Target, a head-to-tail adaptor from Dclasvirinae: MASEADVQLFKTHLSGVDGIWEDSKISDTIDALGSVSKAVRAYWSEVVNTTYLLTDVSESGSSRNATIIYRNAMEQLQRWDGIIKEEDAKQEAETVGTVRFNRISRNFSS

Starting nanobody: QVQLQESGGGLVQAGGSLRLSCAASGNISSINIMGWYRQAPGKEREFVAAINLSRLKIYADSVKGRFTISRDNAKNTVYLQMNSLKPEDTAVYYCASTKYNYWGQGTQVTVSS

Modelled complex:
């Protein structure tokens, strides 16, 4: 379950961004995806999708503002993809080590 | 088919406030994103603000910090609270749904100096 600290960490990563998700959506997304970083990426994915639709139907003047927001969101997705790759690699190394150690310990104690 | 109906426009002096409403009706189950656009005479229509079902909010830089978009999902209504209004905010304000390009008829906002 997402902790209050996890929700606050999400908000810290989005400091200065207007219109972020409500706490319940933040918590549910962290629970569904298994990490704060994946939830932050999901937020930027939603911004990309939302602003893409705005640029698709906007007239040329209004599409400039939406295009800037879209481009920033795409840059954030790329940044968070990198962060998640590093976190996943670290967690996989820790998990593999933990499973191997726990299997050895369980056999030894039983 | 979706009908969008704006209300709340009017004349206000600079520094004043107005609140626009946009009610959606019809086959609204397909609407995710609702937003506000504006068009001043002789200018192209421009994006103002948008909100999705999760209440993710997107603002044009020119209105950020002055305008607030919100929605009541039970009423299928989106609101635009406009504060610290300037003469350059004078325009017809249109409510829109982006998925199917549904537009309201517009409501006039006039900000006098």
């Amino acid at each position: 379950m997402a902790s209050e600290a996890d929700v606050q960490l999400f908000k810290t990563h989005l400091s200065g961004v207007d219109g972020i998700w409500e706490d319940s959506k933040i918590s549910d997304t962290i629970d569904a995806l298994g990490s704060v970083s994946k939830a932050v990426r999901a937020y930027w994915s939603e911004v990309v999708n939302t602003t893409y639709l705005l640029t698709d139907v906007s007239e040329s003047g209004s599409s400039r503002n939406a295009t800037i927001i879209y481009r920033n969101a795409m840059e954030q997705l790329q940044r968070w993809d990198g962060i998640i790759k590093e976190e996943d690699a670290k967690q996989e190394a820790e998990t593999v080590g933990t499973v191997r150690f726990n299997r050895i310990s369980r056999n030894f104690s039983s | 088919q979706v009908q969008l109906q704006e209300s709340g426009g009017g004349l206000v002096q600079a520094g004043g406030s107005l609140r626009l409403s946009c009610a959606a009706s019809g086959n609204i189950s397909s609407i995710n994103i609702m937003g506000w656009y504006r068009q001043a005479p002789g200018k192209e229509r421009e994006f103002v603000a948008a909100i999705n079902l999760s209440r993710l909010k997107i603002y044009a830089d020119s209105v950020k910090g002055r305008f607030t978009i919100s929605r009541d999902n039970a009423k299928n209504t989106v609101y635009l609270q406009m504060n610290s209004l300037k003469p350059e905010d004078t325009a017809v304000y249109y409510c829109a749904s982006t998925k199917y390009n549904y537009w309201g008829q517009g409501t006039q906002v006039t900000v006098s100096s």

The site spanned helical target residues, including E46, T50 and L54, and neighbouring loops. The nanobody met it through CDR2, CDR1, CDR3 and framework residues. Numbering is sequential along each chain, and replacements always refer to the binder. All structures and effects were computed, not measured. Each trial modified the parent sequence, the best design up to that point.

## Trial 1

In I33V+T98V+K99Q, CDR1's I33 had packed against target T50 and L53, and CDR3's T98 against target L53, L54 and V57; K99 had no stable partner. This binder was predicted to grip better and became the parent sequence. V33 met target T50 and L54, V98 lost steady contact, and Q99 reached target L53, possibly helped by shedding a charge near leucine.

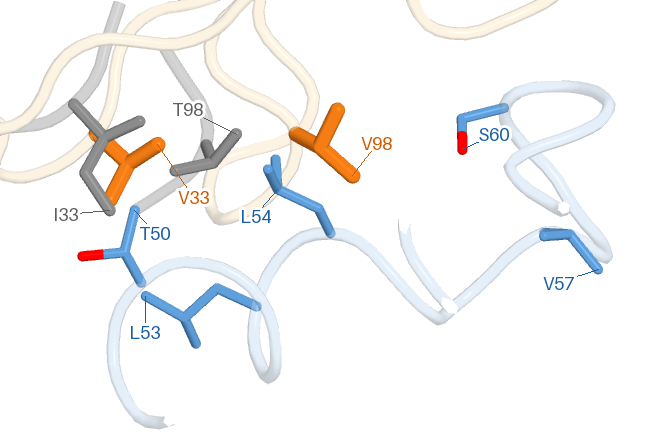
I33V and T98V beside target T50, L53 and L54, with old side chains gray, new ones orange and target residues blue. Here and below, any dashes link polar atoms that lie close in one sampled model; the text counts only contacts that most of the models share.

## Trial 2

S54T+Y59F altered CDR2, where S54 hydrogen-bonded to target K25 and E46 and Y59 grazed target D18 and I69. The pair was likely neutral for predicted binding and was not kept. T54, still bearing a hydroxyl, preserved the hydrogen bonds and F59 stayed peripheral, although some framework contacts disappeared.

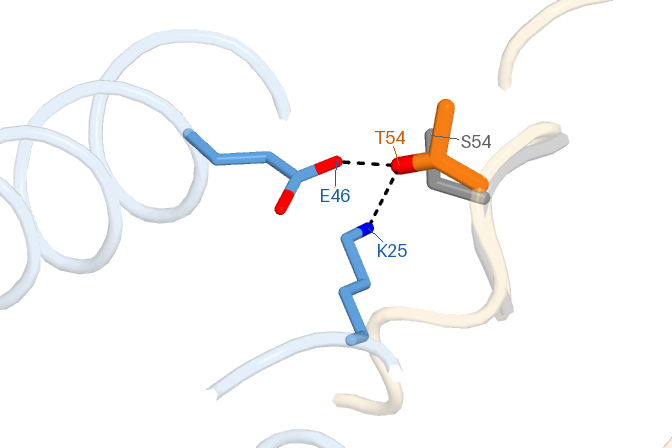
S54T beside target K25 and E46.

## Trial 3

L56H+Y59D+V98Y replaced CDR2's L56, which lay against target Y43, E46 and V47, along with peripheral Y59 and unengaged V98. Predicted binding was greatly impaired, and no reliable pose emerged. Polar histidine may have suited the leucine's niche poorly.

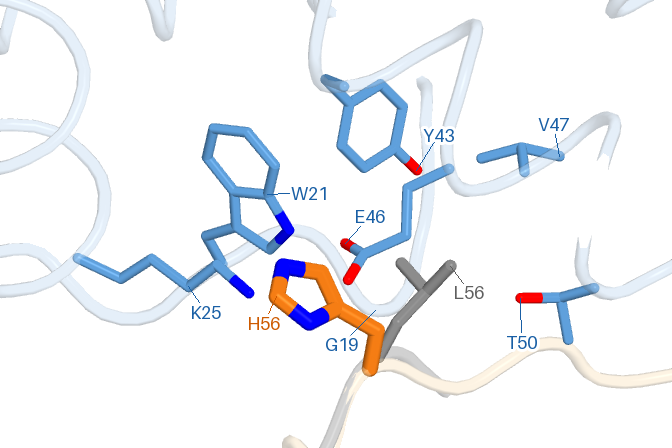
L56H overlaid on the parent pose near target Y43, E46 and V47.

## Trial 4

A50S+Y59N changed CDR2's A50, which touched target L54, and the lightly engaged Y59. Modelled binding was weakened, with no dependable pose. A hydroxyl facing leucine or the missing aromatic ring could have been responsible.

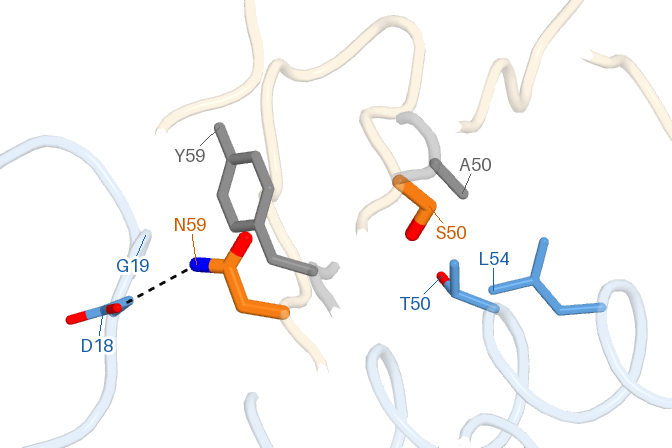
A50S and Y59N near target D18, G19, T50 and L54.

## Trial 5

A50S+N52Q+L56D combined the packing positions 50 and 56 with CDR2's N52, which hydrogen-bonded to target E46 and T50. Per the model, affinity probably fell sharply, and the pose was uncertain. Aspartate could have repelled target E46, while glutamine may have overreached the asparagine's partners.

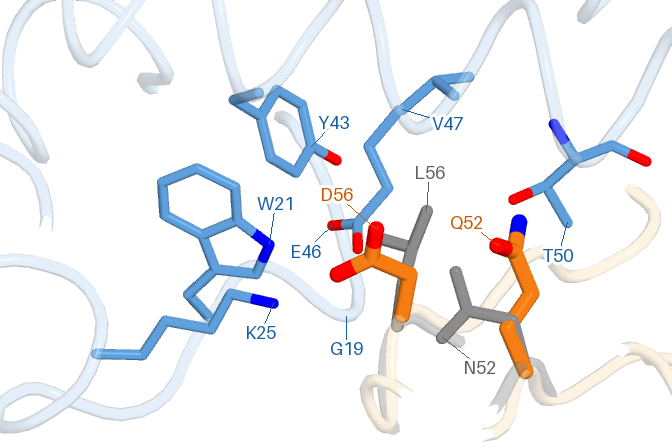
L56D and N52Q overlaid on the parent pose near target Y43, E46 and T50.

## Trial 6

In V33T+V98L, V33 had rested on target T50 and L54, while V98 lacked a steady partner. The predicted consequence for complex formation was a loss. L98 reached target L54, but T33 only brushed target T50, suggesting that a hydroxyl substituted poorly for valine's methyl group.

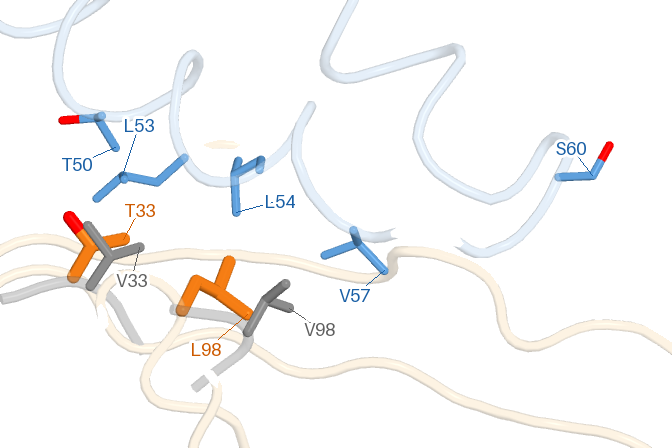
V98L and V33T beside target T50, L53 and L54.

## Trial 7

S54F+K57R+I58T replaced hydrogen-bonding S54 and two CDR2 neighbours: K57, grazing target D18 and G19, and I58, packed against target V47, T51 and I69. This binder was predicted to grip far worse and had no trustworthy pose. Removing the serine hydroxyl and shrinking the isoleucine plausibly cost both polar and nonpolar contacts.

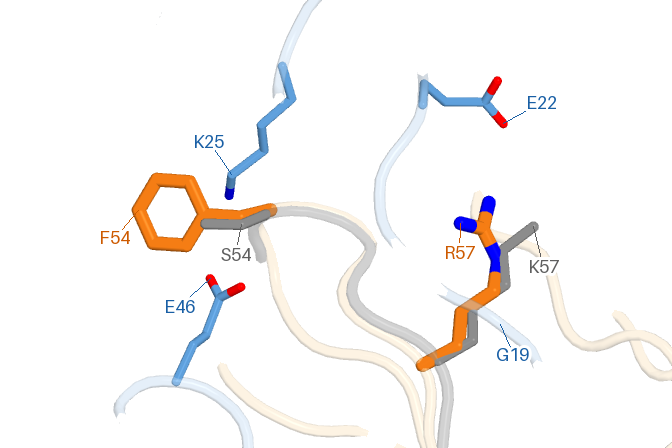
S54F and K57R overlaid on the parent pose near target G19, K25 and E46.

## Trial 8

A50D+N52S+K57T changed residues facing target L54, target E46 and T50, and target D18 and G19, respectively. The set was predicted to be strongly detrimental, leaving the pose unresolved. Charge beside leucine is costly, and serine may have been too short to replace asparagine.

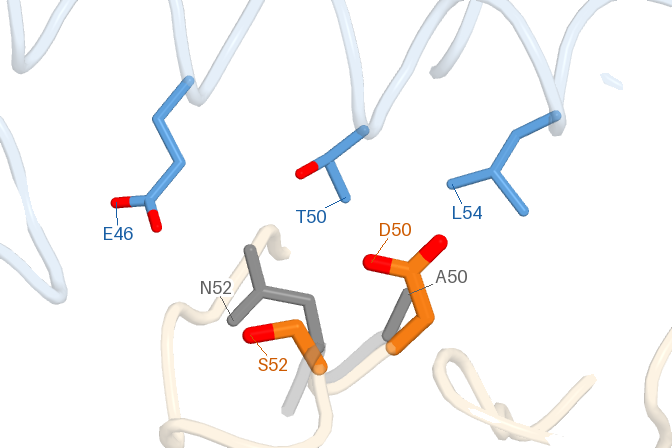
N52S and A50D overlaid on the parent pose near target E46, T50 and L54.

## Trial 9

N52T+L56F exchanged the amide bonded to target E46 and T50 and the leucine against target Y43, E46 and V47. Computed binding was severely impaired, without a credible pose. Lost hydrogen bonds or crowding by the ring could explain this.

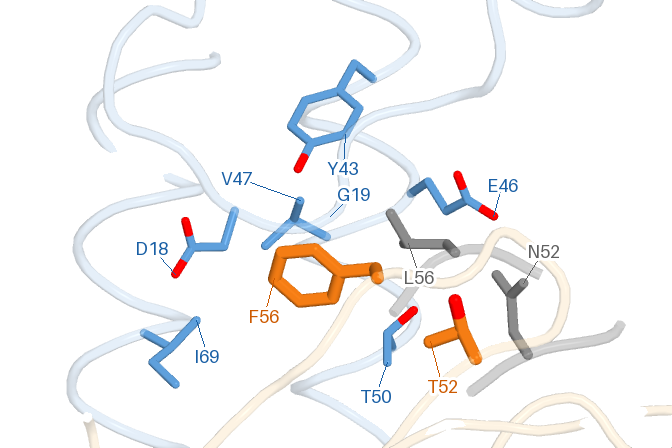
L56F and N52T near target Y43, E46, V47 and T50.

## Trial 10

R55L+L56V paired CDR2's R55, which had no stable partner, with L56, on target Y43, E46 and V47. Predicted binding improved, and the variant became the parent sequence. V56 kept those contacts and added target W21, which L55 brushed. S54 gained a backbone hydrogen bond to target W21 and I58 reached target L54, although some framework contacts vanished. The smaller valine perhaps let CDR2 settle closer.

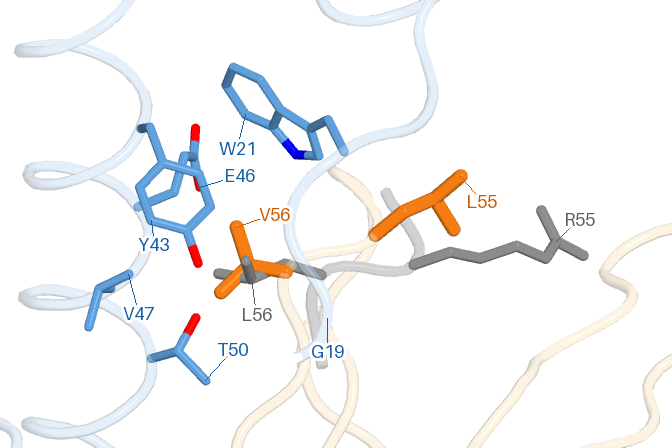
L56V and R55L beside target G19, W21, Y43 and V47.

## Trial 11

N52T+V98Y altered N52, bonded to target E46 and T50, and V98, now resting on target L54 and V57. Modelled affinity dropped steeply, and no reliable pose remained. Both replacements had appeared in earlier losing sets, so either the missing amide or the added bulk might have mattered.

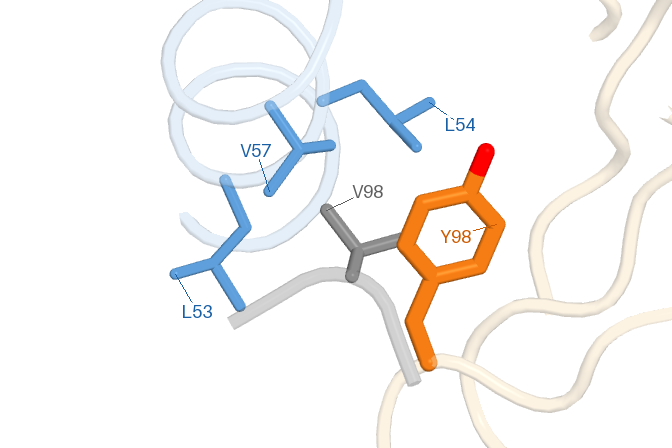
V98Y beside target L53, L54 and V57.

## Trial 12

In I58V+N101D, I58 had packed against target T51, L54 and I69, while CDR3's N101 made no steady contact. The predicted result was a large loss. V58 no longer reached target L54 and D101 remained unengaged, so a cavity left by the missing methyl group was a plausible cause, though the new charge could have contributed.

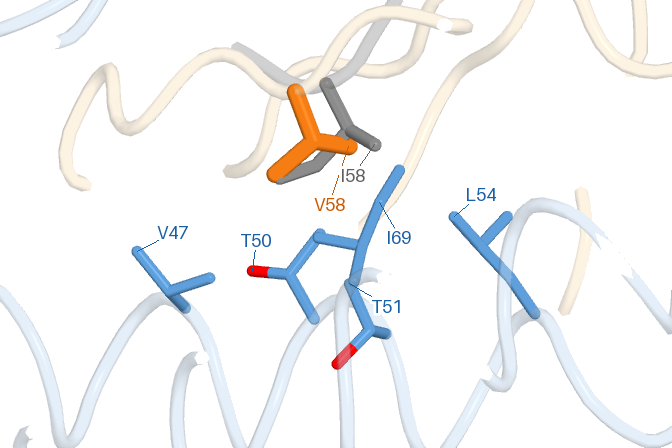
I58V beside target T51, L54 and I69.

## Trial 13

V56I+K57R+V98W enlarged V56, on target W21, Y43, E46 and V47; K57, grazing target residues 18–20; and V98, on target L54 and V57. The predicted grip was much worse. I56 and W98 kept their partners and R57 brushed only target G19, but S54 lost its backbone bond to target W21 and its packing against target E46. Extra bulk may have displaced CDR2.

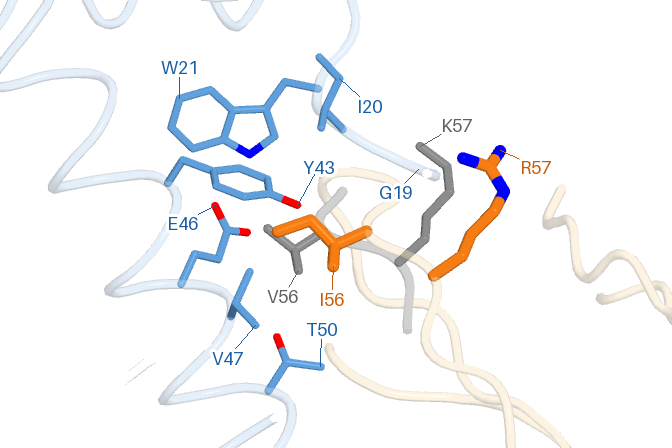
V56I and K57R near target G19, W21, Y43 and E46.

## Trial 14

V33L+K57L changed V33, then against target T50 and L53, and the lightly engaged K57. The pair was highly detrimental to modelled binding. L33 added target L54 and L57 packed against target G19, while V56 lost target W21. These contacts did not readily explain so large a decline.

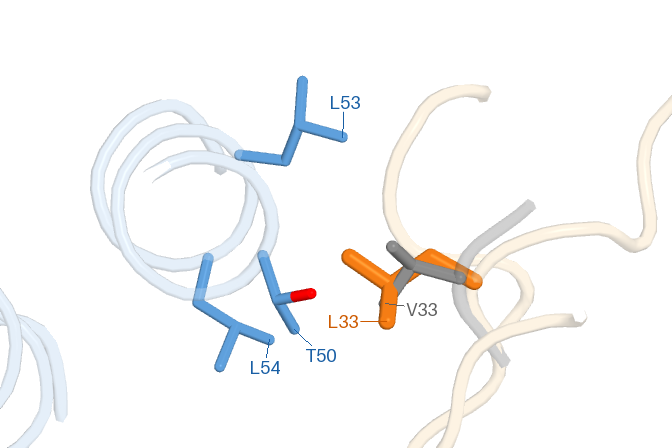
V33L beside target T50, L53 and L54.

## Trial 15

N52Q+S54D replaced two residues hydrogen-bonded to target E46; N52 also bonded to target T50, and S54 to target W21 through a backbone interaction. Predicted binding was greatly impaired, with no dependable pose. Aspartate beside glutamate probably introduced repulsion, and the longer amide may have fitted poorly.

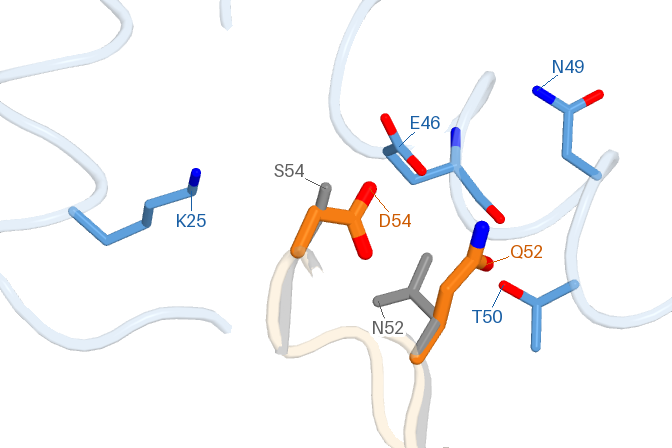
S54D and N52Q overlaid on the parent pose near target K25, E46 and T50.

## Trial 16

N32L+S54W+K57H involved CDR1's unengaged N32, S54 at target W21 and E46, and K57 at the edge of target residues 18–20. Computed binding was much weakened and the pose uncertain. Tryptophan was probably too large for the serine's polar niche.

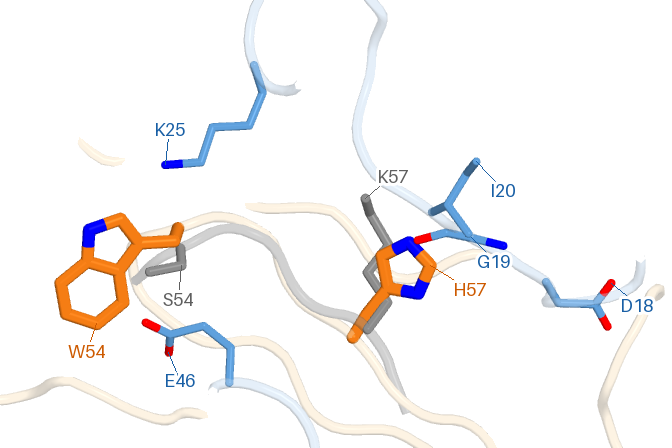
S54W and K57H overlaid on the parent pose near target G19, K25 and E46.

## Trial 17

In V56N+Y59V, V56 had contacted target W21, Y43, E46 and V47, and Y59 had skimmed target N65 and I69. Per the model, affinity probably fell sharply, and no credible pose emerged. An amide likely suited the largely nonpolar niche poorly, though losing the ring may also have mattered.

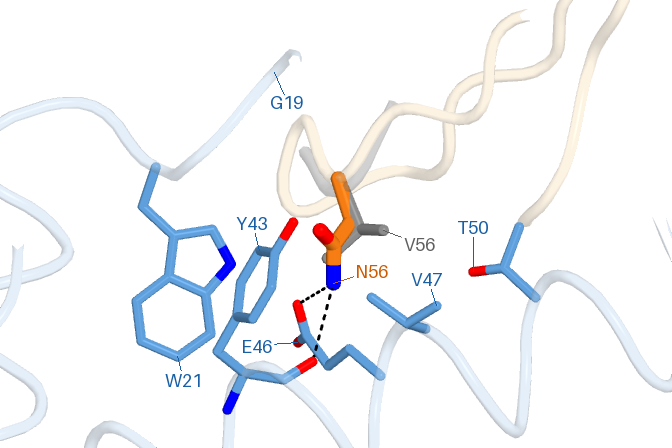
V56N beside target W21, Y43, E46 and V47.

## Trial 18

L55I+V56L+I58V altered L55, brushing target G19 and W21; V56, packed against target W21 and the adjacent helix; and I58, on target T51, L54 and I69. The predicted consequence was a large loss. I55 disengaged, L56 and S54 lost target W21, and V58 lost target L54, apparently undoing the closer fit of trial 10.

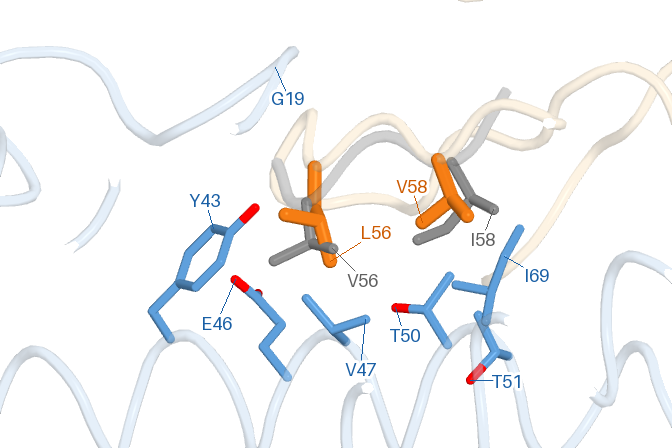
V56L and I58V near target Y43, V47, T51 and I69.

## Trial 19

Y59F+N101M changed Y59, skimming target N65 and I69, and the unengaged N101. This binder was predicted to grip better and was kept. M101 packed against target V57, while F59 grazed target D18, G19 and I69. K57 settled against target G19, and framework G65 gained a backbone bond to target D18. Methionine plausibly extended the nonpolar interface, although neither replacement was tested alone.

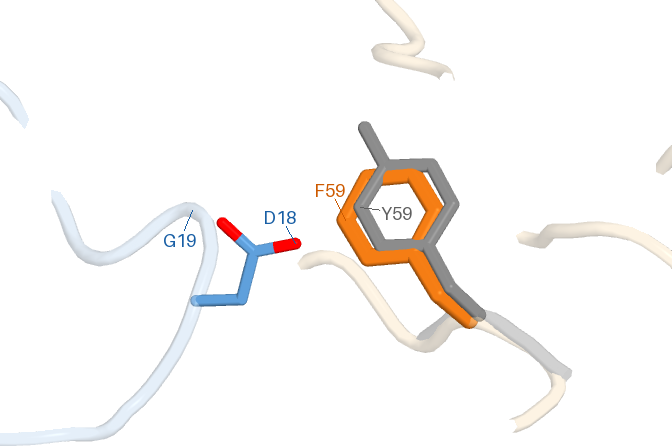
Y59F beside target D18 and G19.

## Final design and site preferences

The best design carried I33V+R55L+L56V+Y59F+T98V+K99Q+N101M. Its predicted binding was far better than the starting nanobody's, with a moderately confident interface.

Final sequence: QVQLQESGGGLVQAGGSLRLSCAASGNISSINVMGWYRQAPGKEREFVAAINLSLVKIFADSVKGRFTISRDNAKNTVYLQMNSLKPEDTAVYYCASVQYMYWGQGTQVTVSS

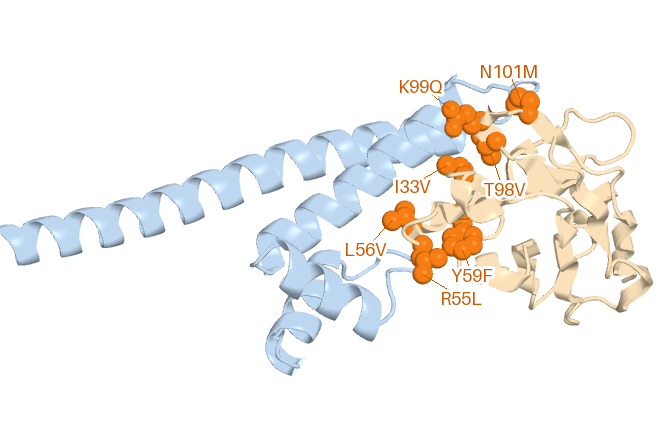
The final complex, with the target pale blue, the binder pale orange and side chains differing from the start as orange spheres.

Because replacements came in groups, individual preferences remained inferences. The predictions favored a closely fitted CDR2: N52 and a small hydroxyl residue at 54 bonding to target E46, valine at 56 against target W21, Y43 and V47, and isoleucine at 58 reaching target T51, L54 and I69. Around target T50, L54 and V57, they favored nonpolar V33, A50, V98 and M101, supported by framework F47. They disfavored sets that replaced N52 or K57, shortened I58, removed the ring at 59, enlarged V98, made positions 33, 50 or 56 polar, or placed acidic or bulky side chains beside target E46.